# Nanobody substitutions against a Bacillota DRTGG domain-containing protein

A methionine on one of the target's helices marks this site, offering a flexible, nonpolar side chain for a binder to lean on. The target is a DRTGG domain-containing protein from Bacillota, possibly a single domain of it, and the binder is a nanobody.

Target sequence: MKIKEIKEILNAEILTGEEYLDREVKYAFSSDLMSDILACVNSETILLTGLNNPQIMKAAEMVDLSAIVFVRGKRPASTIIEIAKKKNFVIMFTEETMYTASGKLYKENLEGLTIKKEVGNQ

Starting nanobody: EVQLLESGGGEVQPGGSLRLSCAASGFTFDVDLMHWYRQAPGKQREWVSTIASKGSQLYAESVKGRFTISRDNAKNTLYLQMSSLRAEDTAVYYCARRDRGIPGANVWGQGTLVTVKP

Predicted starting complex, target first:
Amino acid sequence: MKIKEIKEILNAEILTGEEYLDREVKYAFSSDLMSDILACVNSETILLTGLNNPQIMKAAEMVDLSAIVFVRGKRPASTIIEIAKKKNFVIMFTEETMYTASGKLYKENLEGLTIKKEVGNQ
Amino acid sequence: EVQLLESGGGEVQPGGSLRLSCAASGFTFDVDLMHWYRQAPGKQREWVSTIASKGSQLYAESVKGRFTISRDNAKNTLYLQMSSLRAEDTAVYYCARRDRGIPGANVWGQGTLVTVKP
């Protein structure tokens, strides 16, 4: 699914990265937990989050994430937008809640991540 | 054959310090994200800190300013320097490696116990 399709489905505003809307993602992941992002998210995933912590951009770089949707109409801080612009990230925001945004993307056949359960001690 | 072995746990008084080590083998250490997690008795495992191959660091709010994650790529070793320890820091501490090719697939060590006396 192209990011421009996700923008239309969510009625989202592009805050930066408009030149990258033809990028494709295979999965969506929705979380407000830094640990989940660091454990699960990859370069083929779009992140939906209400997490407005500047550390989000450092985490995104660590996992090679390139697109984030901020939910519940929470516009990210200008420092997040400035960092994302320098790193060629796509930042969007939507008025939709996390559940509704996730549901709209799932209804349009954007898959969620399949997360392998931890196997006990190895 | 990936292995992670934590050490450096023990008993300490409140306000004290400990340094945890995690010896890694069976992979190319310098390209992966490395993590510390902890699990207190009766609680779920929680994320503590992450370090990237180039040294960028992230911390949980509960430990920020008190704990420092570091790595020595020449020795394939991850560290957690803990200071200003509190009773709520009592837990088994685990190092973990994220496989960047597989979402959610961490490799875990067996853990090292840190006890902060009340």

Every structure and change in binding here is computed, not measured. Numbering runs sequentially along each chain, with no antibody scheme. Each round makes substitutions in the baseline, meaning the best nanobody so far.

## Round 1: P103I

P103 in CDR3 rests against target C40 and L113. The P103I variant is expected to bind on par with the baseline, so proline stays. Isoleucine meets target F29 instead. Binder G104 loses its backbone hydrogen bond with target A39 while binder R100 gains one to the backbone of target M62, and these changes may cancel.

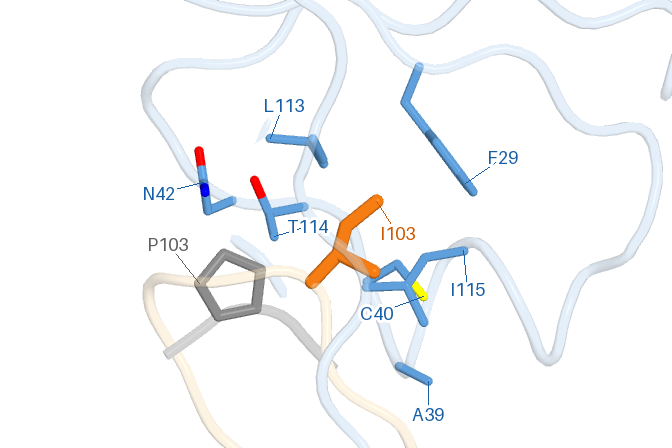
P103I, with the old side chain in gray, the new one in orange, and target residues including F29, C40 and L113 in blue. Dashes in these pictures mark polar contacts in a single prediction; the text counts only contacts that most of the models share.

## Round 2: H35V

H35 in CDR1 only grazes target L38. H35V versus the baseline is a predicted tie, and histidine remains. Valine finds no lasting contact, though binder R100 again bonds to the target M62 backbone. Histidine probably has little to lose here.

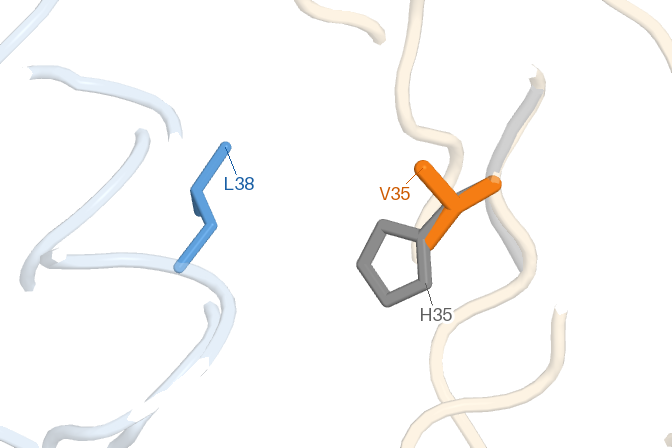
H35V beside target L38.

## Round 3: L33I and G104E

L33 in CDR1 lies against target M62, and G104 in CDR3 shares a backbone hydrogen bond with target A39. If tested, this pair should come out behind the baseline, so neither is kept.

Isoleucine still meets target M62, but glutamate loses the backbone bond and just brushes target K116. Binder R98 also trades packing against target C40 for V63. The loop may need glycine's flexibility, although the two effects cannot be separated.

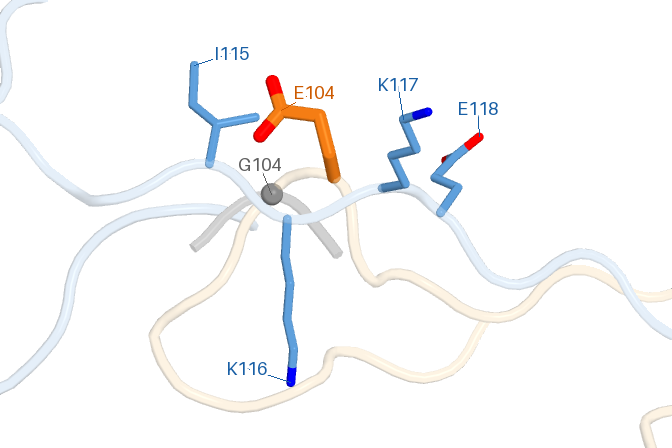
G104E near target I115, K116, K117 and E118, with the old binder laid onto the new pose.

## Round 4: Q57T

Q57 in CDR2 hydrogen-bonds through its backbone to target K58. In the model, Q57T engages the target about as strongly as the baseline, which stands. Threonine keeps the bond, as expected for a main-chain interaction. The salt bridge from binder R100 to target D64 disappears at no evident cost.

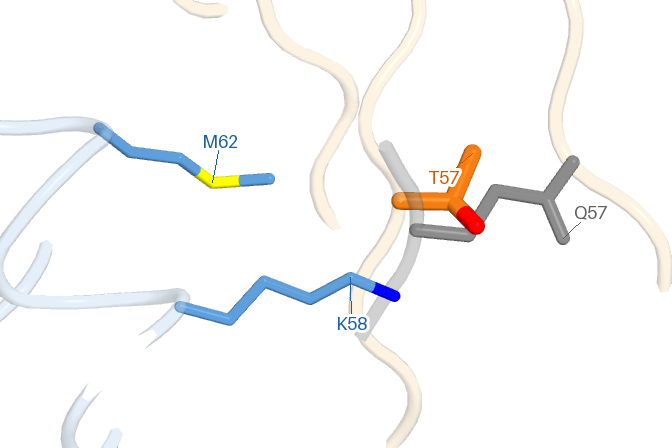
Q57T with target K58 and M62.

## Round 5: I102D

I102 in CDR3 leans on target K116. The I102D variant is predicted to match the baseline in binding, and it is not adopted. Aspartate could in principle pair with that lysine, but it settles on no partner, and the bond between binder G104 and target A39 goes too. The contacts do not explain why these losses are tolerated.

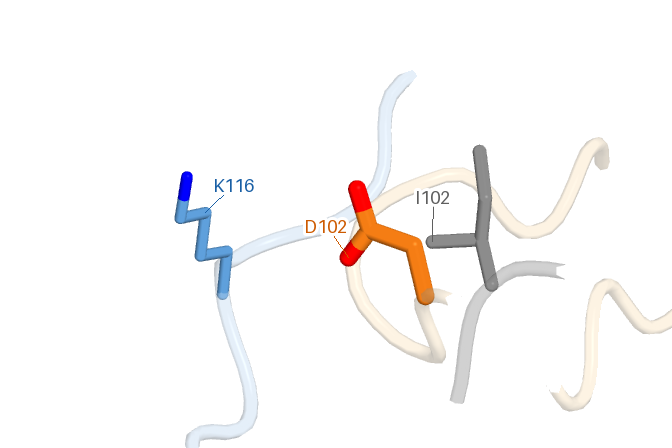
I102D beside target K116.

## Round 6: S56R

S56 in CDR2 sits at the edge of target K58 and M62. Between S56R and the baseline, the predicted advantage goes to the baseline, so serine stays. The variant has no reliable pose to interpret. One possibility is that a long, positive side chain is unwelcome near the target lysine.

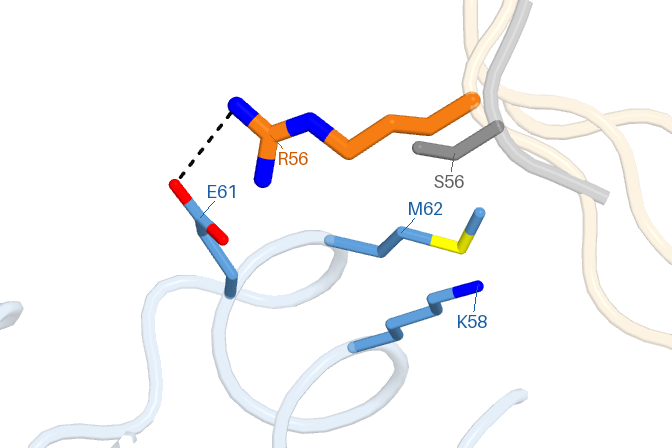
S56R with target K58, E61 and M62.

## Round 7: R100T

R100 in CDR3 forms a salt bridge with target D64. If R100T is tested, it should finish level with the baseline, which is retained. Threonine makes no persistent contact, suggesting that the bridge adds little. Charge pairs often barely repay the cost of shedding water.

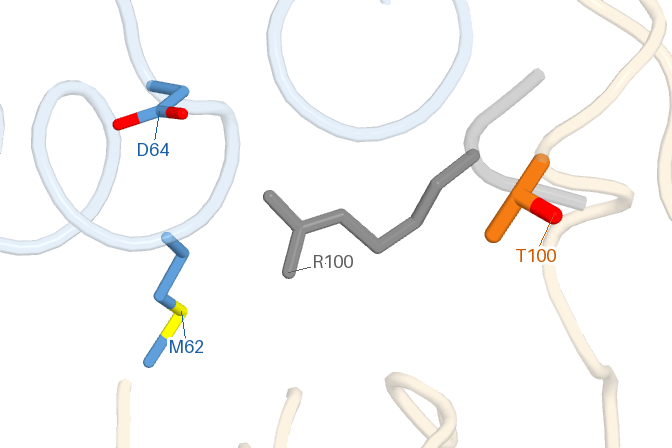
R100T near target M62 and D64.

## Round 8: Y59F

Y59 in CDR2 lightly touches target Q55. The Y59F variant is modelled to hold the target about as well as the baseline, so tyrosine remains. The phenylalanine backbone bonds to target Q55, while binder R100 loses its salt bridge. The tyrosine hydroxyl appears dispensable.

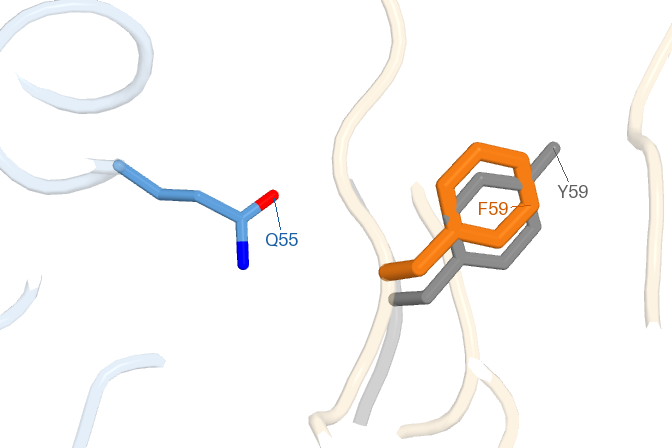
Y59F beside target Q55.

## Round 9: L58F and I102V

L58 in CDR2 nestles among target L38, Q55, K58, A59 and M62, while binder I102 contacts target K116. This variant is expected to bind far more weakly than the baseline, and it is dropped.

No trustworthy pose emerges. A phenyl ring may be too large for the space leucine fills. The earlier tolerance of I102D also points toward L58F, without isolating it.

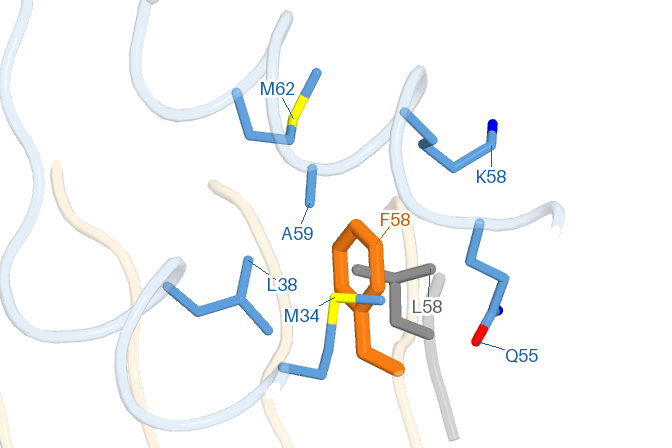
L58F among target M34, L38, Q55, K58, A59 and M62.

## Round 10: A105I

A105 in CDR3 has no stable contact with the target. A105I versus the baseline gives a large predicted advantage to the variant, which becomes the new baseline.

Isoleucine reaches target A39. The larger side chain probably buries nonpolar surface that a methyl group cannot cover, and its branching may also steady the loop.

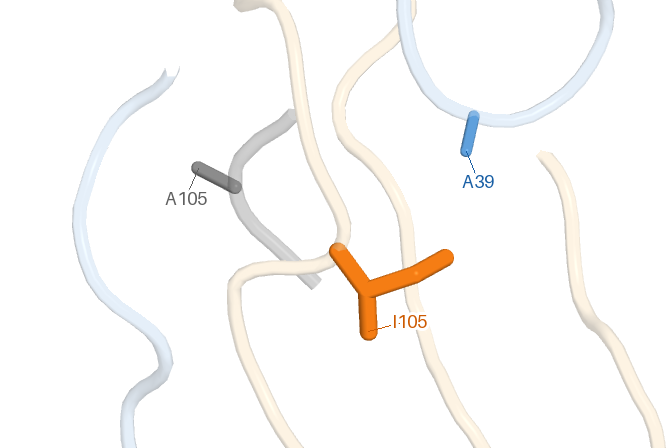
A105I beside target A39.

## Round 11: S56D

Binder S56 now only skims target M62. If tested, S56D should come out even with the baseline, so it is not carried forward. Aspartate makes the same glancing contact. Read alongside S56R, this suggests that a short side chain is acceptable here and that negative charge earns nothing extra.

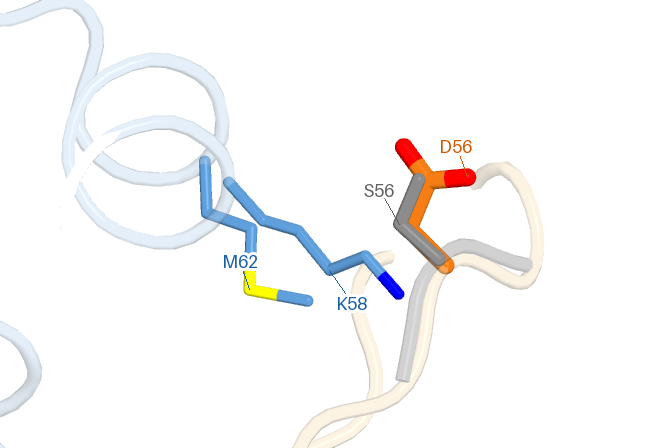
S56D with target K58 and M62.

## Round 12: R98W and G104E

R98 in CDR3 lies along target L38, A39 and C40, hydrogen-bonding to their backbone and that of V41. Binder G104 bonds with target A39. The double variant is predicted to engage the target far less strongly than the baseline and is set aside.

The pose shifts, tryptophan finds no firm contact, and the new glutamate sits near target E118. Binder Y59 gains a backbone bond to target Q55, but binder R100, P103 and I105 lose target D64, C40 and A39, respectively. Both ring bulk and repulsion between the glutamates could contribute.

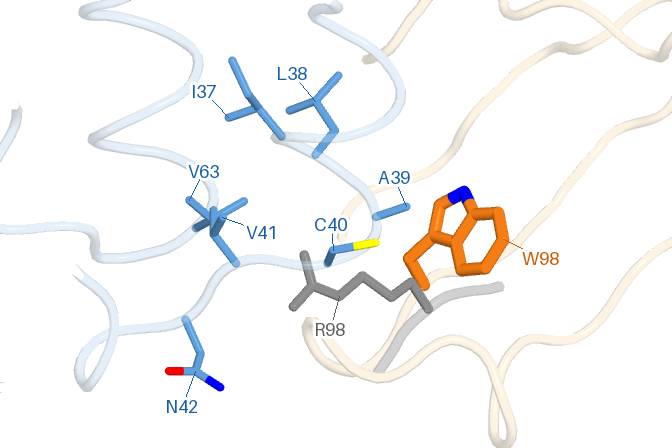
R98W with target residues I37 through N42 and V63.

## Round 13: T50F

T50 in CDR2 sits against target L38. The T50F variant is predicted to bind more weakly than the baseline, so threonine stays. The ring touches target L38 and M62, and binder S56 also closes on that methionine. These added contacts do not explain the decline, though crowding is plausible.

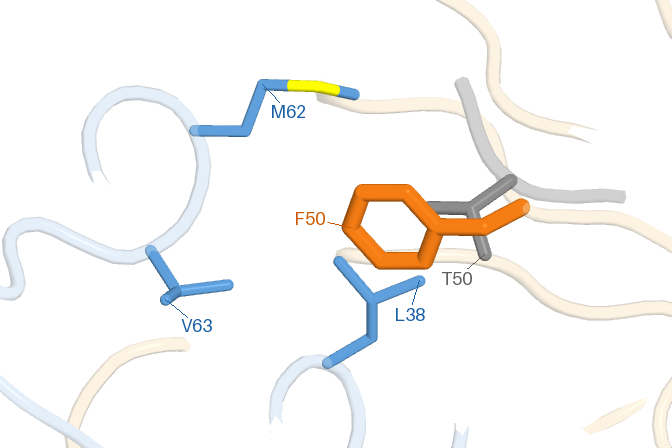
T50F with target L38, M62 and V63.

## Round 14: R98L and P103T

Binder R98 bonds to the target backbone from L38 to V41, and binder P103 contacts target C40, L113 and I115. Comparing this pair with the baseline, the predicted advantage goes to the variant. Both substitutions join A105I in the new baseline.

Leucine touches target A39, while threonine has no steady partner. Binder R100 leaves target D64 to lie against A39 and C40, and binder S56 meets target M62. Binder G104 and I105 both let go of target A39. CDR3 seems to rearrange, with R100 taking over part of the old arginine's role, but neither substitution can be credited alone.

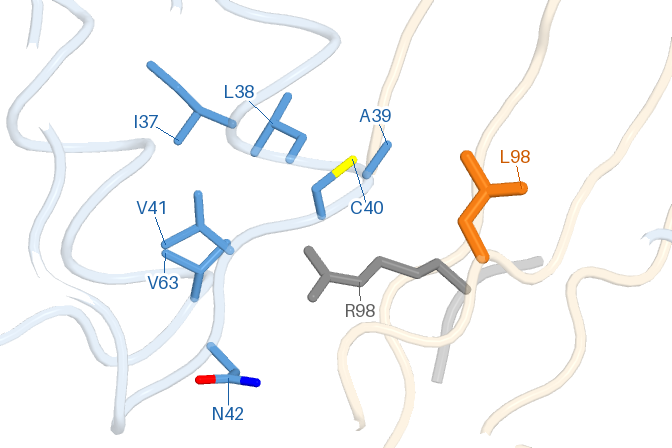
R98L with target residues I37 through N42 and V63.

## Round 15: L33G

Binder L33 still rests on target M62. If L33G is tested, it should fall far behind the baseline, so leucine is kept. Glycine loses the contact, and a new backbone bond from binder Y59 to target Q55 apparently cannot compensate. Nonpolar cover for the methionine likely matters, and glycine may also loosen CDR1.

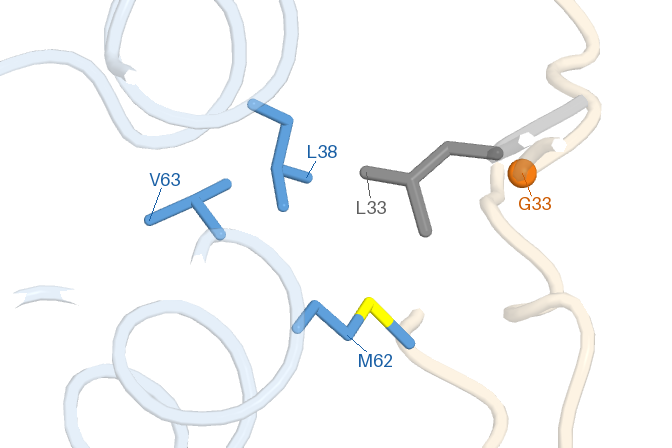
L33G near target L38, M62 and V63.

## Round 16: I51P and I105Y

I51 in CDR2 scarcely reaches target M62, while binder I105 now lies against target K117 and V119. In the model, this variant engages the target far less strongly than the baseline, and it is discarded.

Its pose is too uncertain to read. Proline could disrupt the strand leading into CDR2, tyrosine could fit poorly against the target loop, or both.

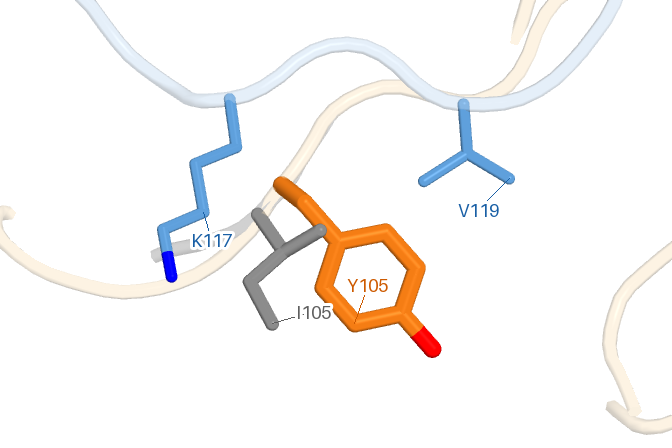
I105Y beside target K117 and V119.

## Round 17: L33F and N106H

Binder L33 contacts target M62. N106 in CDR3 touches target K116 and E118, pairs backbones with K117 and V119, and hydrogen-bonds to E118. This variant is expected to show far weaker binding than the baseline, so neither substitution stays.

Phenylalanine reaches target M62 and V63. Histidine keeps the packing and backbone pairing but loses the bond to target E118. Binder R100 loses a backbone bond to target N42, while binder Y59 gains one to target Q55. Crowding by the ring or the lost bonds could be responsible.

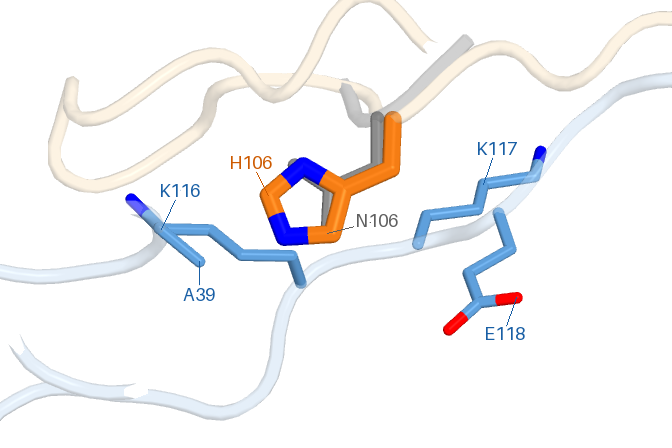
N106H with target A39, K116, K117 and E118.

## The best design: R98L, P103T and A105I

The round 14 variant is the best overall, with a confidently modelled interface and far better predicted binding than the start.

Final sequence: EVQLLESGGGEVQPGGSLRLSCAASGFTFDVDLMHWYRQAPGKQREWVSTIASKGSQLYAESVKGRFTISRDNAKNTLYLQMSSLRAEDTAVYYCARLDRGITGINVWGQGTLVTVKP

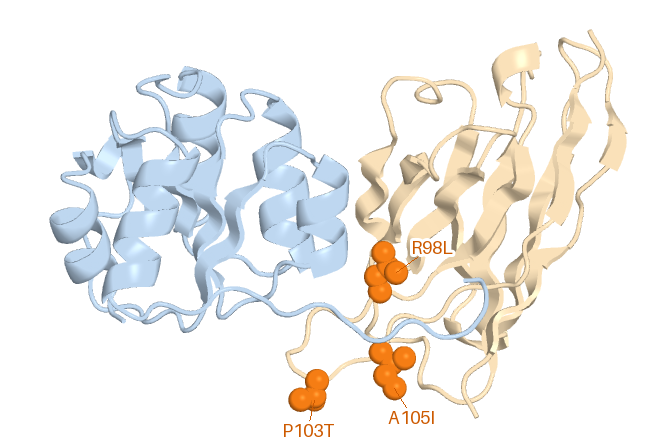
The whole final complex, with the target in pale blue, the binder in pale orange, and side chains that differ from the start as orange spheres.

## What this target wants

The predictions favor moderately sized, mostly nonpolar side chains around target L38 and M62. Binder L33, T50, A52 and L58 cover that helical patch, with framework W47 alongside. Leucine at binder position 33 has the most direct support.

In CDR3, they favor isoleucine over alanine at 105, and L98 together with T103. In that setting, binder R100 lies along target A39 to V41, while binder I105, N106 and framework W108 hold the target loop from K116 to N121 through packing and hydrogen bonds.

On the binder, the predictions argue against glycine at 33, phenylalanine at 50 and arginine at 56. Aromatic replacements at 33, 58, 98 and 105 are also suspect, as are I51P, G104E and N106H, although each appears only as part of a pair.